An arginine on a loop of the target, a Fels-1 Prophage Protein-like family protein from Acinetobacter, meets both the heavy chain (HC) and light chain (LC) of this antibody Fv.

Target: MLSSAVIAKTSSSVYSPAKGVICDKYICADKKGVSKKLTAKYLGTYKANKAFSQGDFDKSAFTLSNGVFCDTKTKLCHVDRYFENGHRSKIDRTTTDRLFKNK

Starting Fv: VH: QITLKESGPTLVKPTQTLTLTCTFSGFSLTLRIVQISWIRQPPGKALEWLASIEADGSTHNNPSLKSRLTVTKDTSKNQVVLTMTNMDPVDTATYYCARFDFTIFFPDMMGVWGQGTLVTVSS VL: DIQMTQSPSSLSTSVGDRVTITCRASQGISNYLAWYQQKPGKAPKLLIYAASWLLSGVASRFSGSGSGTDFTFTISSLQPEDVATYFCQQDATKPLTFGQGTKLEIK

A model of the two together, with the target as the first chain:
């Protein structure tokens, strides 16, 4: 699934280069969160160093470039990071299943 | 380098419609998590968020003002336009546009603001 | 709407003093809180986001803490160039809302 020509046009903002891994243009994450190692593996060392050189940040709760928000503590992804009337936005089932449910 | 600049009239009469343009450079409003927001600040008072527009054209208006506000974009001109109807002297404020990006990869791009434009509403 | 209540509204103190500004949200906002500095006639400048994350290039004397509803912004040793108005802002829910500001002056 790492053929450079195959992935880019069909999932331009968010894609899965391997089982249990989600990437956007800038980072990759697995069920444990944003990963410098995975980002370097699938997006290259330059992008990984640029993204992770800004100091520490929360890798366990993160927003993908398509706006989908994932939280490794709840093991759920939501359509956006915002609260409405005290509640998280709608669950994004596709991203949730890809990241947290590997059966 | 990312920049934003507000332009439009500086004096508006009560009941008139205000139209302000935010012209930006150094980025494109094509990333889904990038939004342009309009914020105002009356002289000596707190900042007030007015409205936002996202790359997909989705808009979010402050509920207390939503019927008065329209935000549109022209991606080809790198512009976002705020229209605010029925202006009143209490709407006198400095109006800012700002770029917000909530991804973990562009912390240096969060909260980049234009210099602001003072709009006075007076008879 | 989430109200952000900032305290104090103004503060006058000496160079070298420790400055503490607080911000309280009317409901829980996790760590979705930013701190801005605004000098007269200028746009606000982001200093801190996610309650405690110091923006690159911001002096280390600035810090933030808190989670939930109660947040603190600190200048460990006030410098002359820190004279400004400081605002908190929540970005947990729309509309995005700001504290009323704290005007900081030097005696």
């Amino acid at each position: 699934m790492l053929s450079s020509a195959v992935i880019a046009k069909t999932s331009s903002s968010v894609y899965s280069p391997a089982k249990g891994v989600i990437c956007d243009k800038y980072i990759c994450a697995d069920k444990k969160g944003v990963s410098k190692k995975l980002t370097a593996k699938y997006l290259g060392t330059y992008k990984a160093n640029k993204a992770f050189s800004q100091g520490d940040f929360d890798k366990s709760a993160f927003t993908l470039s398509n706006g989908v928000f994932c939280d490794t503590k709840t093991k759920l992804c939501h359509v956006d990071r915002y609260f409405e009337n005290g509640h998280r936005s709608k669950i994004d089932r596709t991203t949730t299943d890809r990241l947290f449910k590997n059966k | 380098q990312i920049t934003l600049k507000e332009s439009g009239p500086t004096l508006v009469k009560p009941t008139q419609t205000l139209t302000l343009t935010c012209t930006f450079s150094g980025f494109s409003l094509t990333l889904r998590i990038v939004q342009i927001s309009w914020i105002r600040q009356p002289p000596g008072k707190a900042l007030e968020w007015l409205a936002s527009i996202e790359a997909d054209g989705s808009t979010h208006n402050n509920p207390s003002l939503k019927s008065r506000l329209t935000v549109t974009k022209d991606t080809s001109k790198n512009q976002v336009v705020l229209t605010m109807t029925n202006m009143d002297p209490v709407d006198t404020a400095t109006y800012y546009c700002a770029r917000f990006d909530f991804t973990i990869f562009f912390p240096d791009m969060m909260g980049v603001w234009g210099q602001g434009t003072l709009v006075t509403v007076s008879s | 709407d989430i109200q952000m209540t900032q305290s104090p509204s103004s503060l006058s103190t000496s160079v070298g003093d420790r400055v503490t500004i607080t911000c309280r949200a009317s409901q829980g906002i996790s760590n979705y809180l930013a701190w801005y500095q605004q000098k007269p006639g200028k746009a606000p400048k982001l200093l801190i986001y996610a309650a405690s994350w110091l923006l690159s290039g911001v002096a280390s004397r600035f810090s933030g803490s808190g989670s939930g509803t109660d947040f603190t912004f600190t200048i460990s040793s006030l410098q002359p160039e820190d004279v400004a108005t400081y605002f908190c802002q929540q970005d947990a829910t729309k509309p995005l809302t700001f504290g009323q500001g704290t005007k900081l002056e030097i005696k």

All structures here are modeled, and every binding effect is a prediction drawn from them. Numbering runs sequentially along each chain. The arginine, target Arg81, initially forms a salt bridge with LC Asp91 and lies against LC Tyr32 and HC Phe102. Each variant is compared with the parent sequence, the best design so far.

Once HC R32G is introduced in CDR-H1, predicted binding persists about unaltered. The arginine's contact with target Asn66, including a hydrogen bond to its backbone, disappears, and glycine only grazes target Thr10 and Ser11 in a shifted pose. The long side chain appears dispensable, though the parent keeps it.

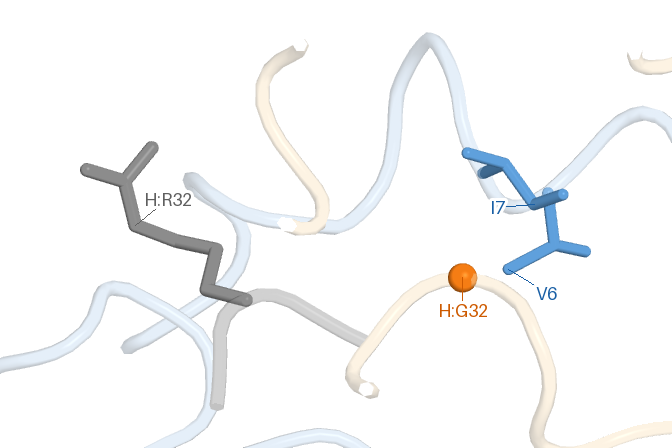
HC R32G near target Val6 and Ile7, with the old binder laid onto the new pose (old side chain gray, new orange, target residues blue). Throughout, dashed lines are the polar contacts of just the one model drawn; the discussion ignores those that don't recur across predictions.

It would seem that HC E54R, in CDR-H2, leaves predicted affinity far higher. Glutamate has no steady partner, whereas arginine forms a salt bridge with target Asp80, and CDR-H1 gains contacts with target Thr63 and Ser65. Reversing the charge near an acidic residue plausibly helps the neighboring loop settle. The substitution is carried forward.

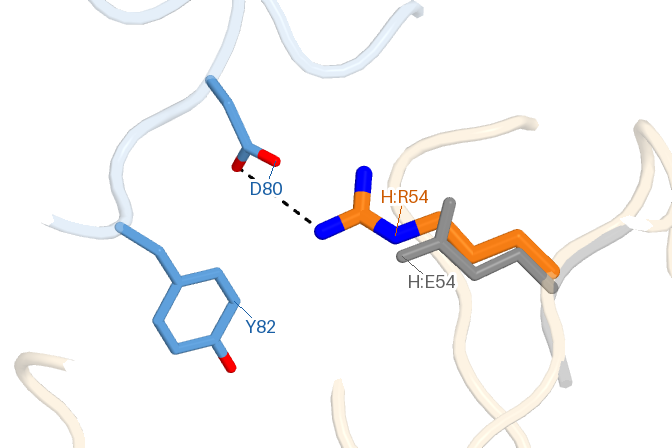
HC E54R with target Asp80 and Tyr82.

Carrying HC Q35D in CDR-H1, the binder is impaired in modeled binding. Glutamine hydrogen-bonds to target Tyr82, which the shorter aspartate scarcely reaches, and CDR-H1 loses backbone hydrogen bonds with target Ser65. Lost reach or added charge may be responsible, and glutamine stays.

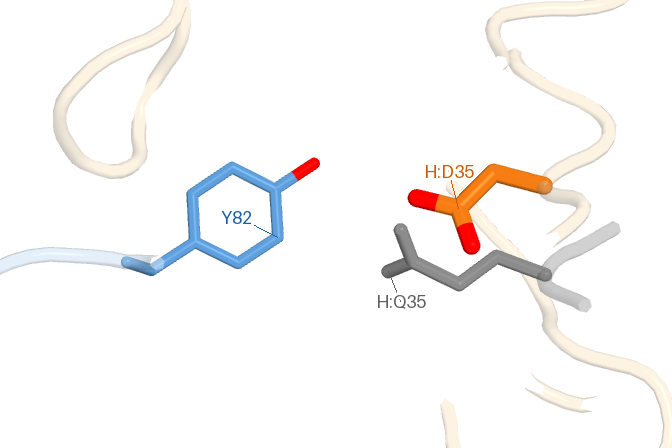
HC Q35D with target Tyr82.

The HC P107T variant, altered in CDR-H3, is predicted to bind about as strongly as the parent sequence. Proline rests against target Gln54, while threonine hydrogen-bonds to it. The exchange appears even, and proline is retained.

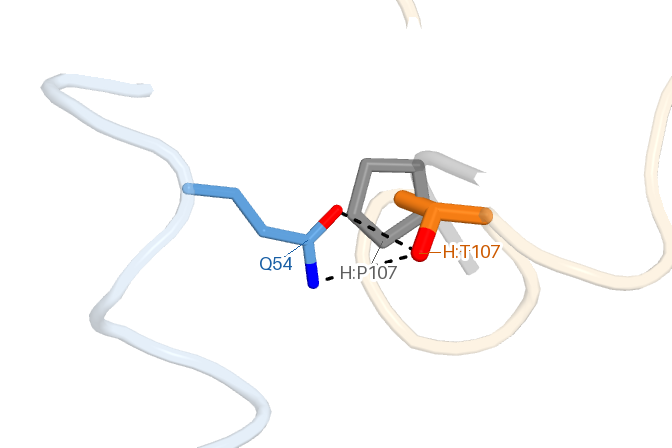
HC P107T with target Gln54.

In terms of computed binding, HC R32Q is neither a gain nor a loss. Glutamine still lies against target Asn66, although the backbone hydrogen bond with target Ser65 drops out. Positive charge seems unnecessary here, and the parent is unchanged.

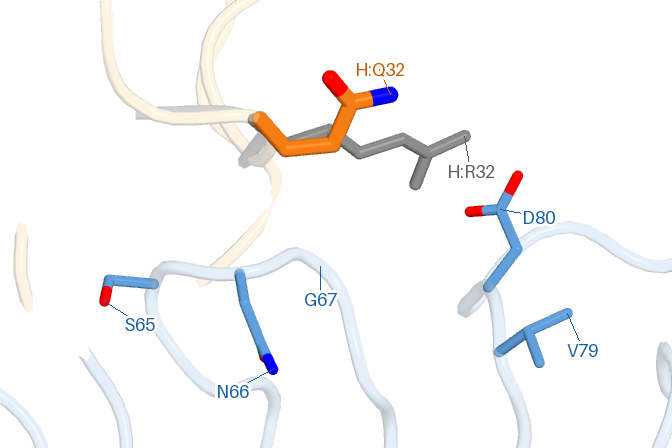
HC R32Q with target Ser65, Asn66 and Asp80.

The binder with HC R54A is expected to underperform the parent sequence by a wide margin. Alanine loses the salt bridge to target Asp80, and the hydrogen bonds from HC Gln35 to target Tyr82 and from LC Tyr32 to target Arg88 also go. This suggests that arginine, which stays, contributes more than mere removal of the original acid.

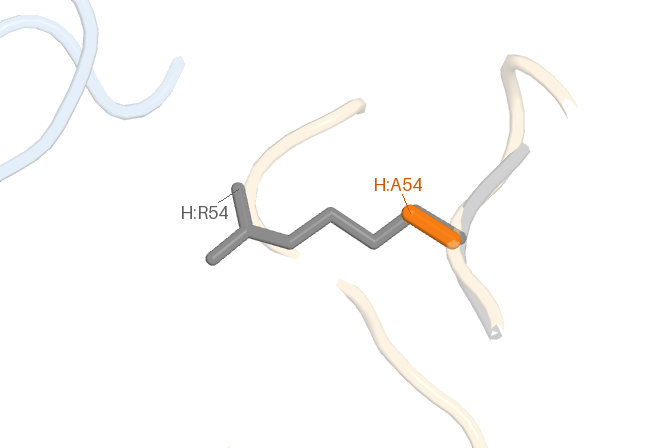
HC R54A, with the old binder laid onto the new pose.

Once HC I33L is introduced in CDR-H1, the modeled interaction holds about steady. Both isomers touch target Thr63 and Ser65 and pair with the Ser65 backbone, so branching seems unimportant. Leucine is not adopted.

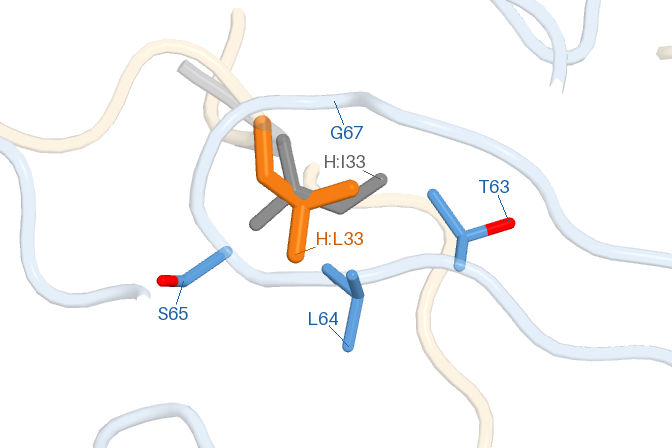
HC I33L with target Thr63, Leu64 and Ser65.

It would seem that HC I33S together with HC F106A, in CDR-H3, leaves predicted affinity higher. Serine gives up target Thr63 but keeps the backbone pairing with target Ser65 and adds a hydrogen bond to that backbone, as suits a small hydroxyl side chain. Alanine still touches target Tyr26, as the phenylalanine ring does in the parent. Both substitutions are carried forward, and neither can be credited alone.

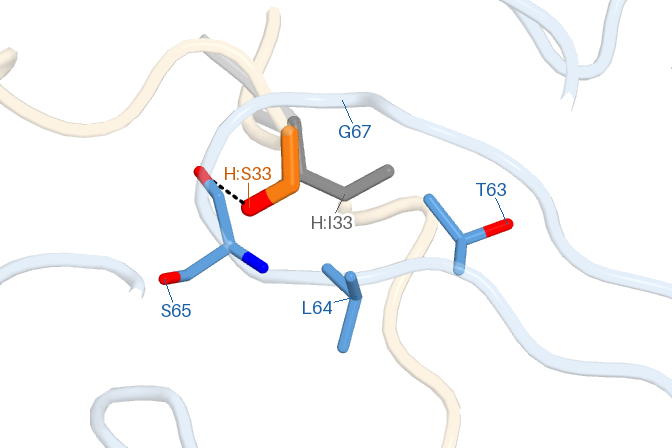
HC I33S with target Thr63, Leu64 and Ser65.

Carrying LC Y32K in CDR-L1, the binder is severely impaired in predicted binding. Tyrosine lies against target Arg81 and Phe83 and hydrogen-bonds to target Arg88. Lysine keeps only the Arg81 contact, placing like charges together. Repulsion and loss of the ring probably both contribute, and tyrosine stays.

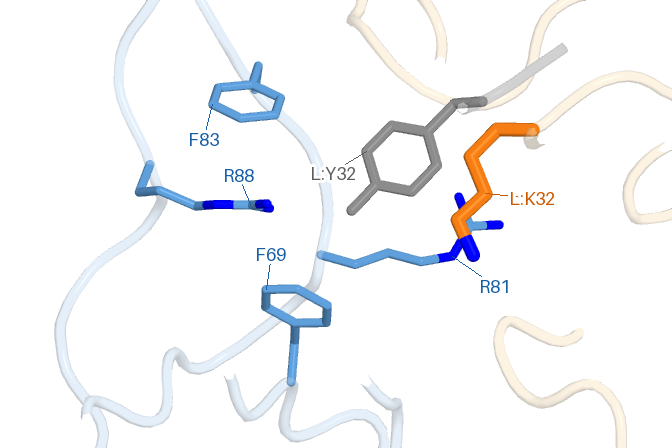
LC Y32K with target Arg81, Phe83 and Arg88.

The HC F102D variant, altered in CDR-H3, is computed to bind more strongly than the parent sequence. Phenylalanine sits against target Thr63, Arg81 and Tyr82, whereas aspartate brings a backbone hydrogen bond to Arg81 and a hydrogen bond to Tyr82. Polar contacts appear to suit this spot, even though HC Arg32 and Arg54 lose their salt bridges with target Asp80. This variant becomes the parent.

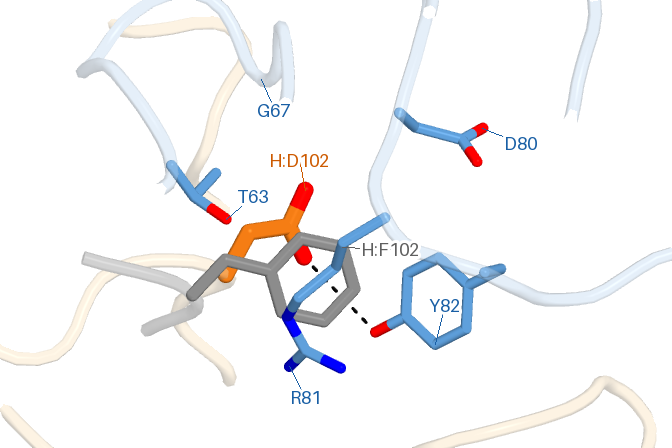
HC F102D with target Thr63, Arg81 and Tyr82.

In terms of predicted binding, HC D102M with HC T103V is a step backward. Methionine trades the aspartate's hydrogen bonds for packing against target Thr63, Arg81 and Tyr82. Next door, threonine's contact with target Thr63 gives way to valine's with Tyr26, Leu64 and Ser65. The salt bridges to target Asp80 return without compensating. The result fits a polar preference at HC 102, though valine may share the cost, and neither substitution is kept.

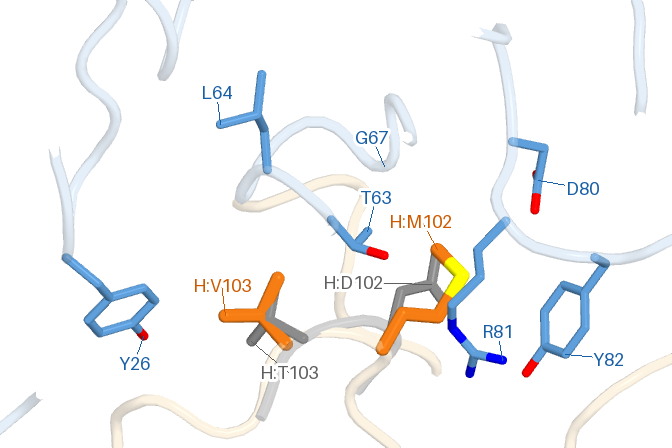
HC D102M and T103V with target Tyr26, Thr63, Arg81 and Tyr82.

The binder with the framework substitution LC Y49F roughly matches the parent sequence in modeled binding. Removing the hydroxyl removes a hydrogen bond to target Gln54. Gains elsewhere, including the salt bridge from HC Arg54 to target Asp80, may offset this. The parent keeps tyrosine.

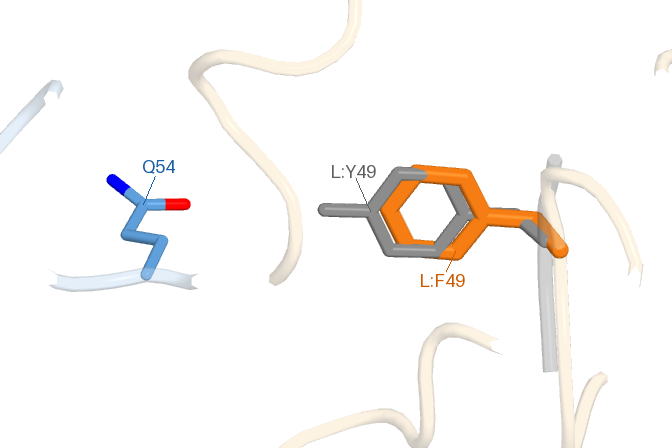
LC Y49F with target Gln54.

Once HC T103L and LC W53I are introduced, the predicted interaction weakens. Leucine extends the threonine's contact with target Thr63 to Tyr26, Leu64 and Ser65. In CDR-L2, tryptophan covers the target from Gln54 to Phe57, a stretch that isoleucine only brushes. HC Asp102 also loses its hydrogen bond to target Tyr82. Losing the broad indole is a plausible cost, but the effects cannot be separated, and both substitutions are dropped.

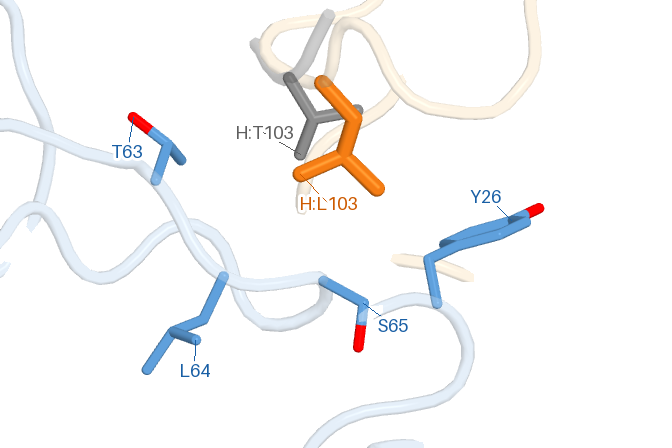
HC T103L with target Tyr26, Thr63, Leu64 and Ser65.

It would seem that HC L31Y with HC R32K, both in CDR-H1, leaves computed affinity lower. Leucine touches target Tyr26 and Ser65, while the larger tyrosine keeps Ser65 but leaves Tyr26 for target Ser13 and Lys25. Lysine reproduces the arginine's contacts, and LC Asp91 loses a hydrogen bond to target Tyr82. The tolerance seen at HC 32 points toward tyrosine as the cause without isolating it. The parent stands.

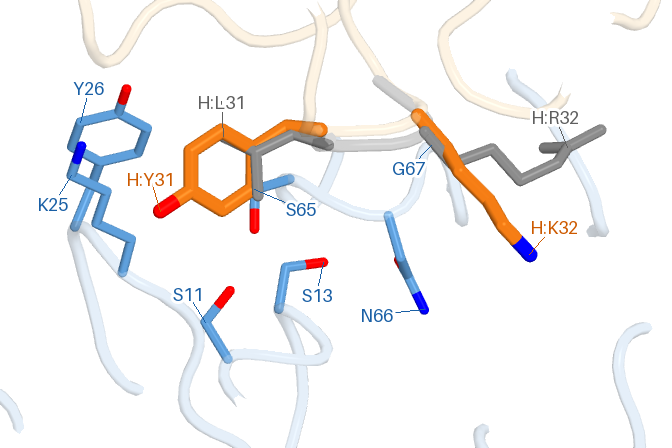
HC L31Y and R32K with target Ser13, Lys25, Tyr26, Ser65 and Asn66.

Carrying HC R32N, the binder is essentially unchanged in predicted binding. Asparagine preserves the backbone hydrogen bond with target Ser65 and the contact with target Asn66, neither of which appears to need arginine. It is not carried forward.

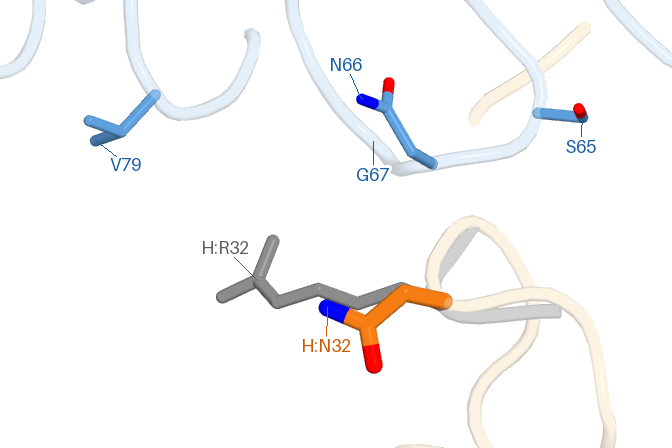
HC R32N with target Ser65, Asn66 and Gly67.

The HC T103S variant is expected to bind about as strongly as the parent sequence. Serine touches target Thr63 just as threonine does, so the methyl group seems to add little. Threonine remains.

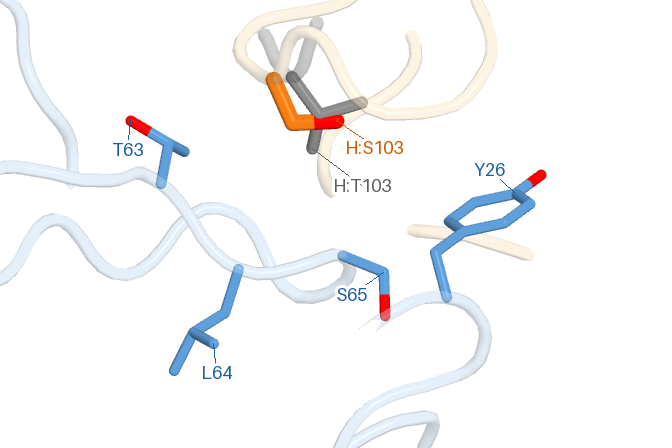
HC T103S with target Tyr26, Thr63, Leu64 and Ser65.

The best design overall carries HC I33S, E54R, F102D and F106A. It is predicted to bind far better than the start, through a confidently modeled interface.

Final Fv: VH: QITLKESGPTLVKPTQTLTLTCTFSGFSLTLRSVQISWIRQPPGKALEWLASIRADGSTHNNPSLKSRLTVTKDTSKNQVVLTMTNMDPVDTATYYCARFDDTIFAPDMMGVWGQGTLVTVSS VL: DIQMTQSPSSLSTSVGDRVTITCRASQGISNYLAWYQQKPGKAPKLLIYAASWLLSGVASRFSGSGSGTDFTFTISSLQPEDVATYFCQQDATKPLTFGQGTKLEIK

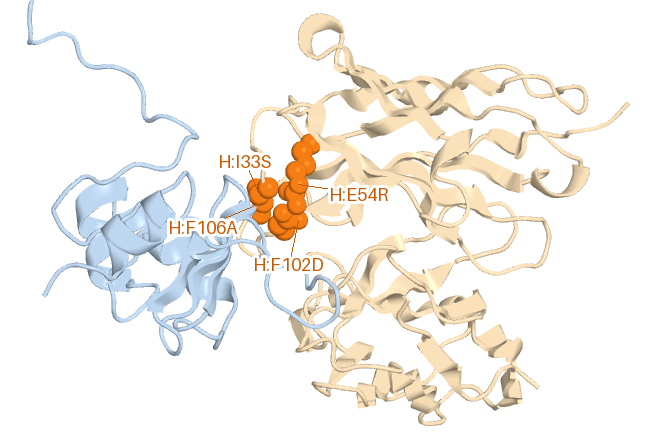
The final complex, with the target pale blue, the binder pale orange and the side chains that differ from the start as orange spheres.

Around the target loop from Arg81 to Phe83, the predictions favor acidic, hydrogen-bonding and aromatic partners: aspartate at HC 102, glutamine at HC 35 and tyrosine at LC 32, supported by the untested LC Asp91, Ala92 and Lys94. They strongly favor arginine over glutamate or alanine at HC 54, although its salt bridge with target Asp80 comes and goes and is absent from the final model.

Near target Ser65 and Tyr26, they favor backbone pairing with CDR-H1, the small HC Ser33 and Ala106 in combination, and probably leucine at HC 31. Tryptophan at LC 53 appears suited to the stretch ending at target Phe57, which HC Ile104 and Phe105 also touch. HC 32 tolerates varied side chains, and HC 103 accepts threonine or serine.

The predictions disfavor lysine beside target Arg81 and a short acid at HC 35. They also lean against hydrophobic side chains at HC 102 and, on the evidence of paired substitutions only, at HC 103.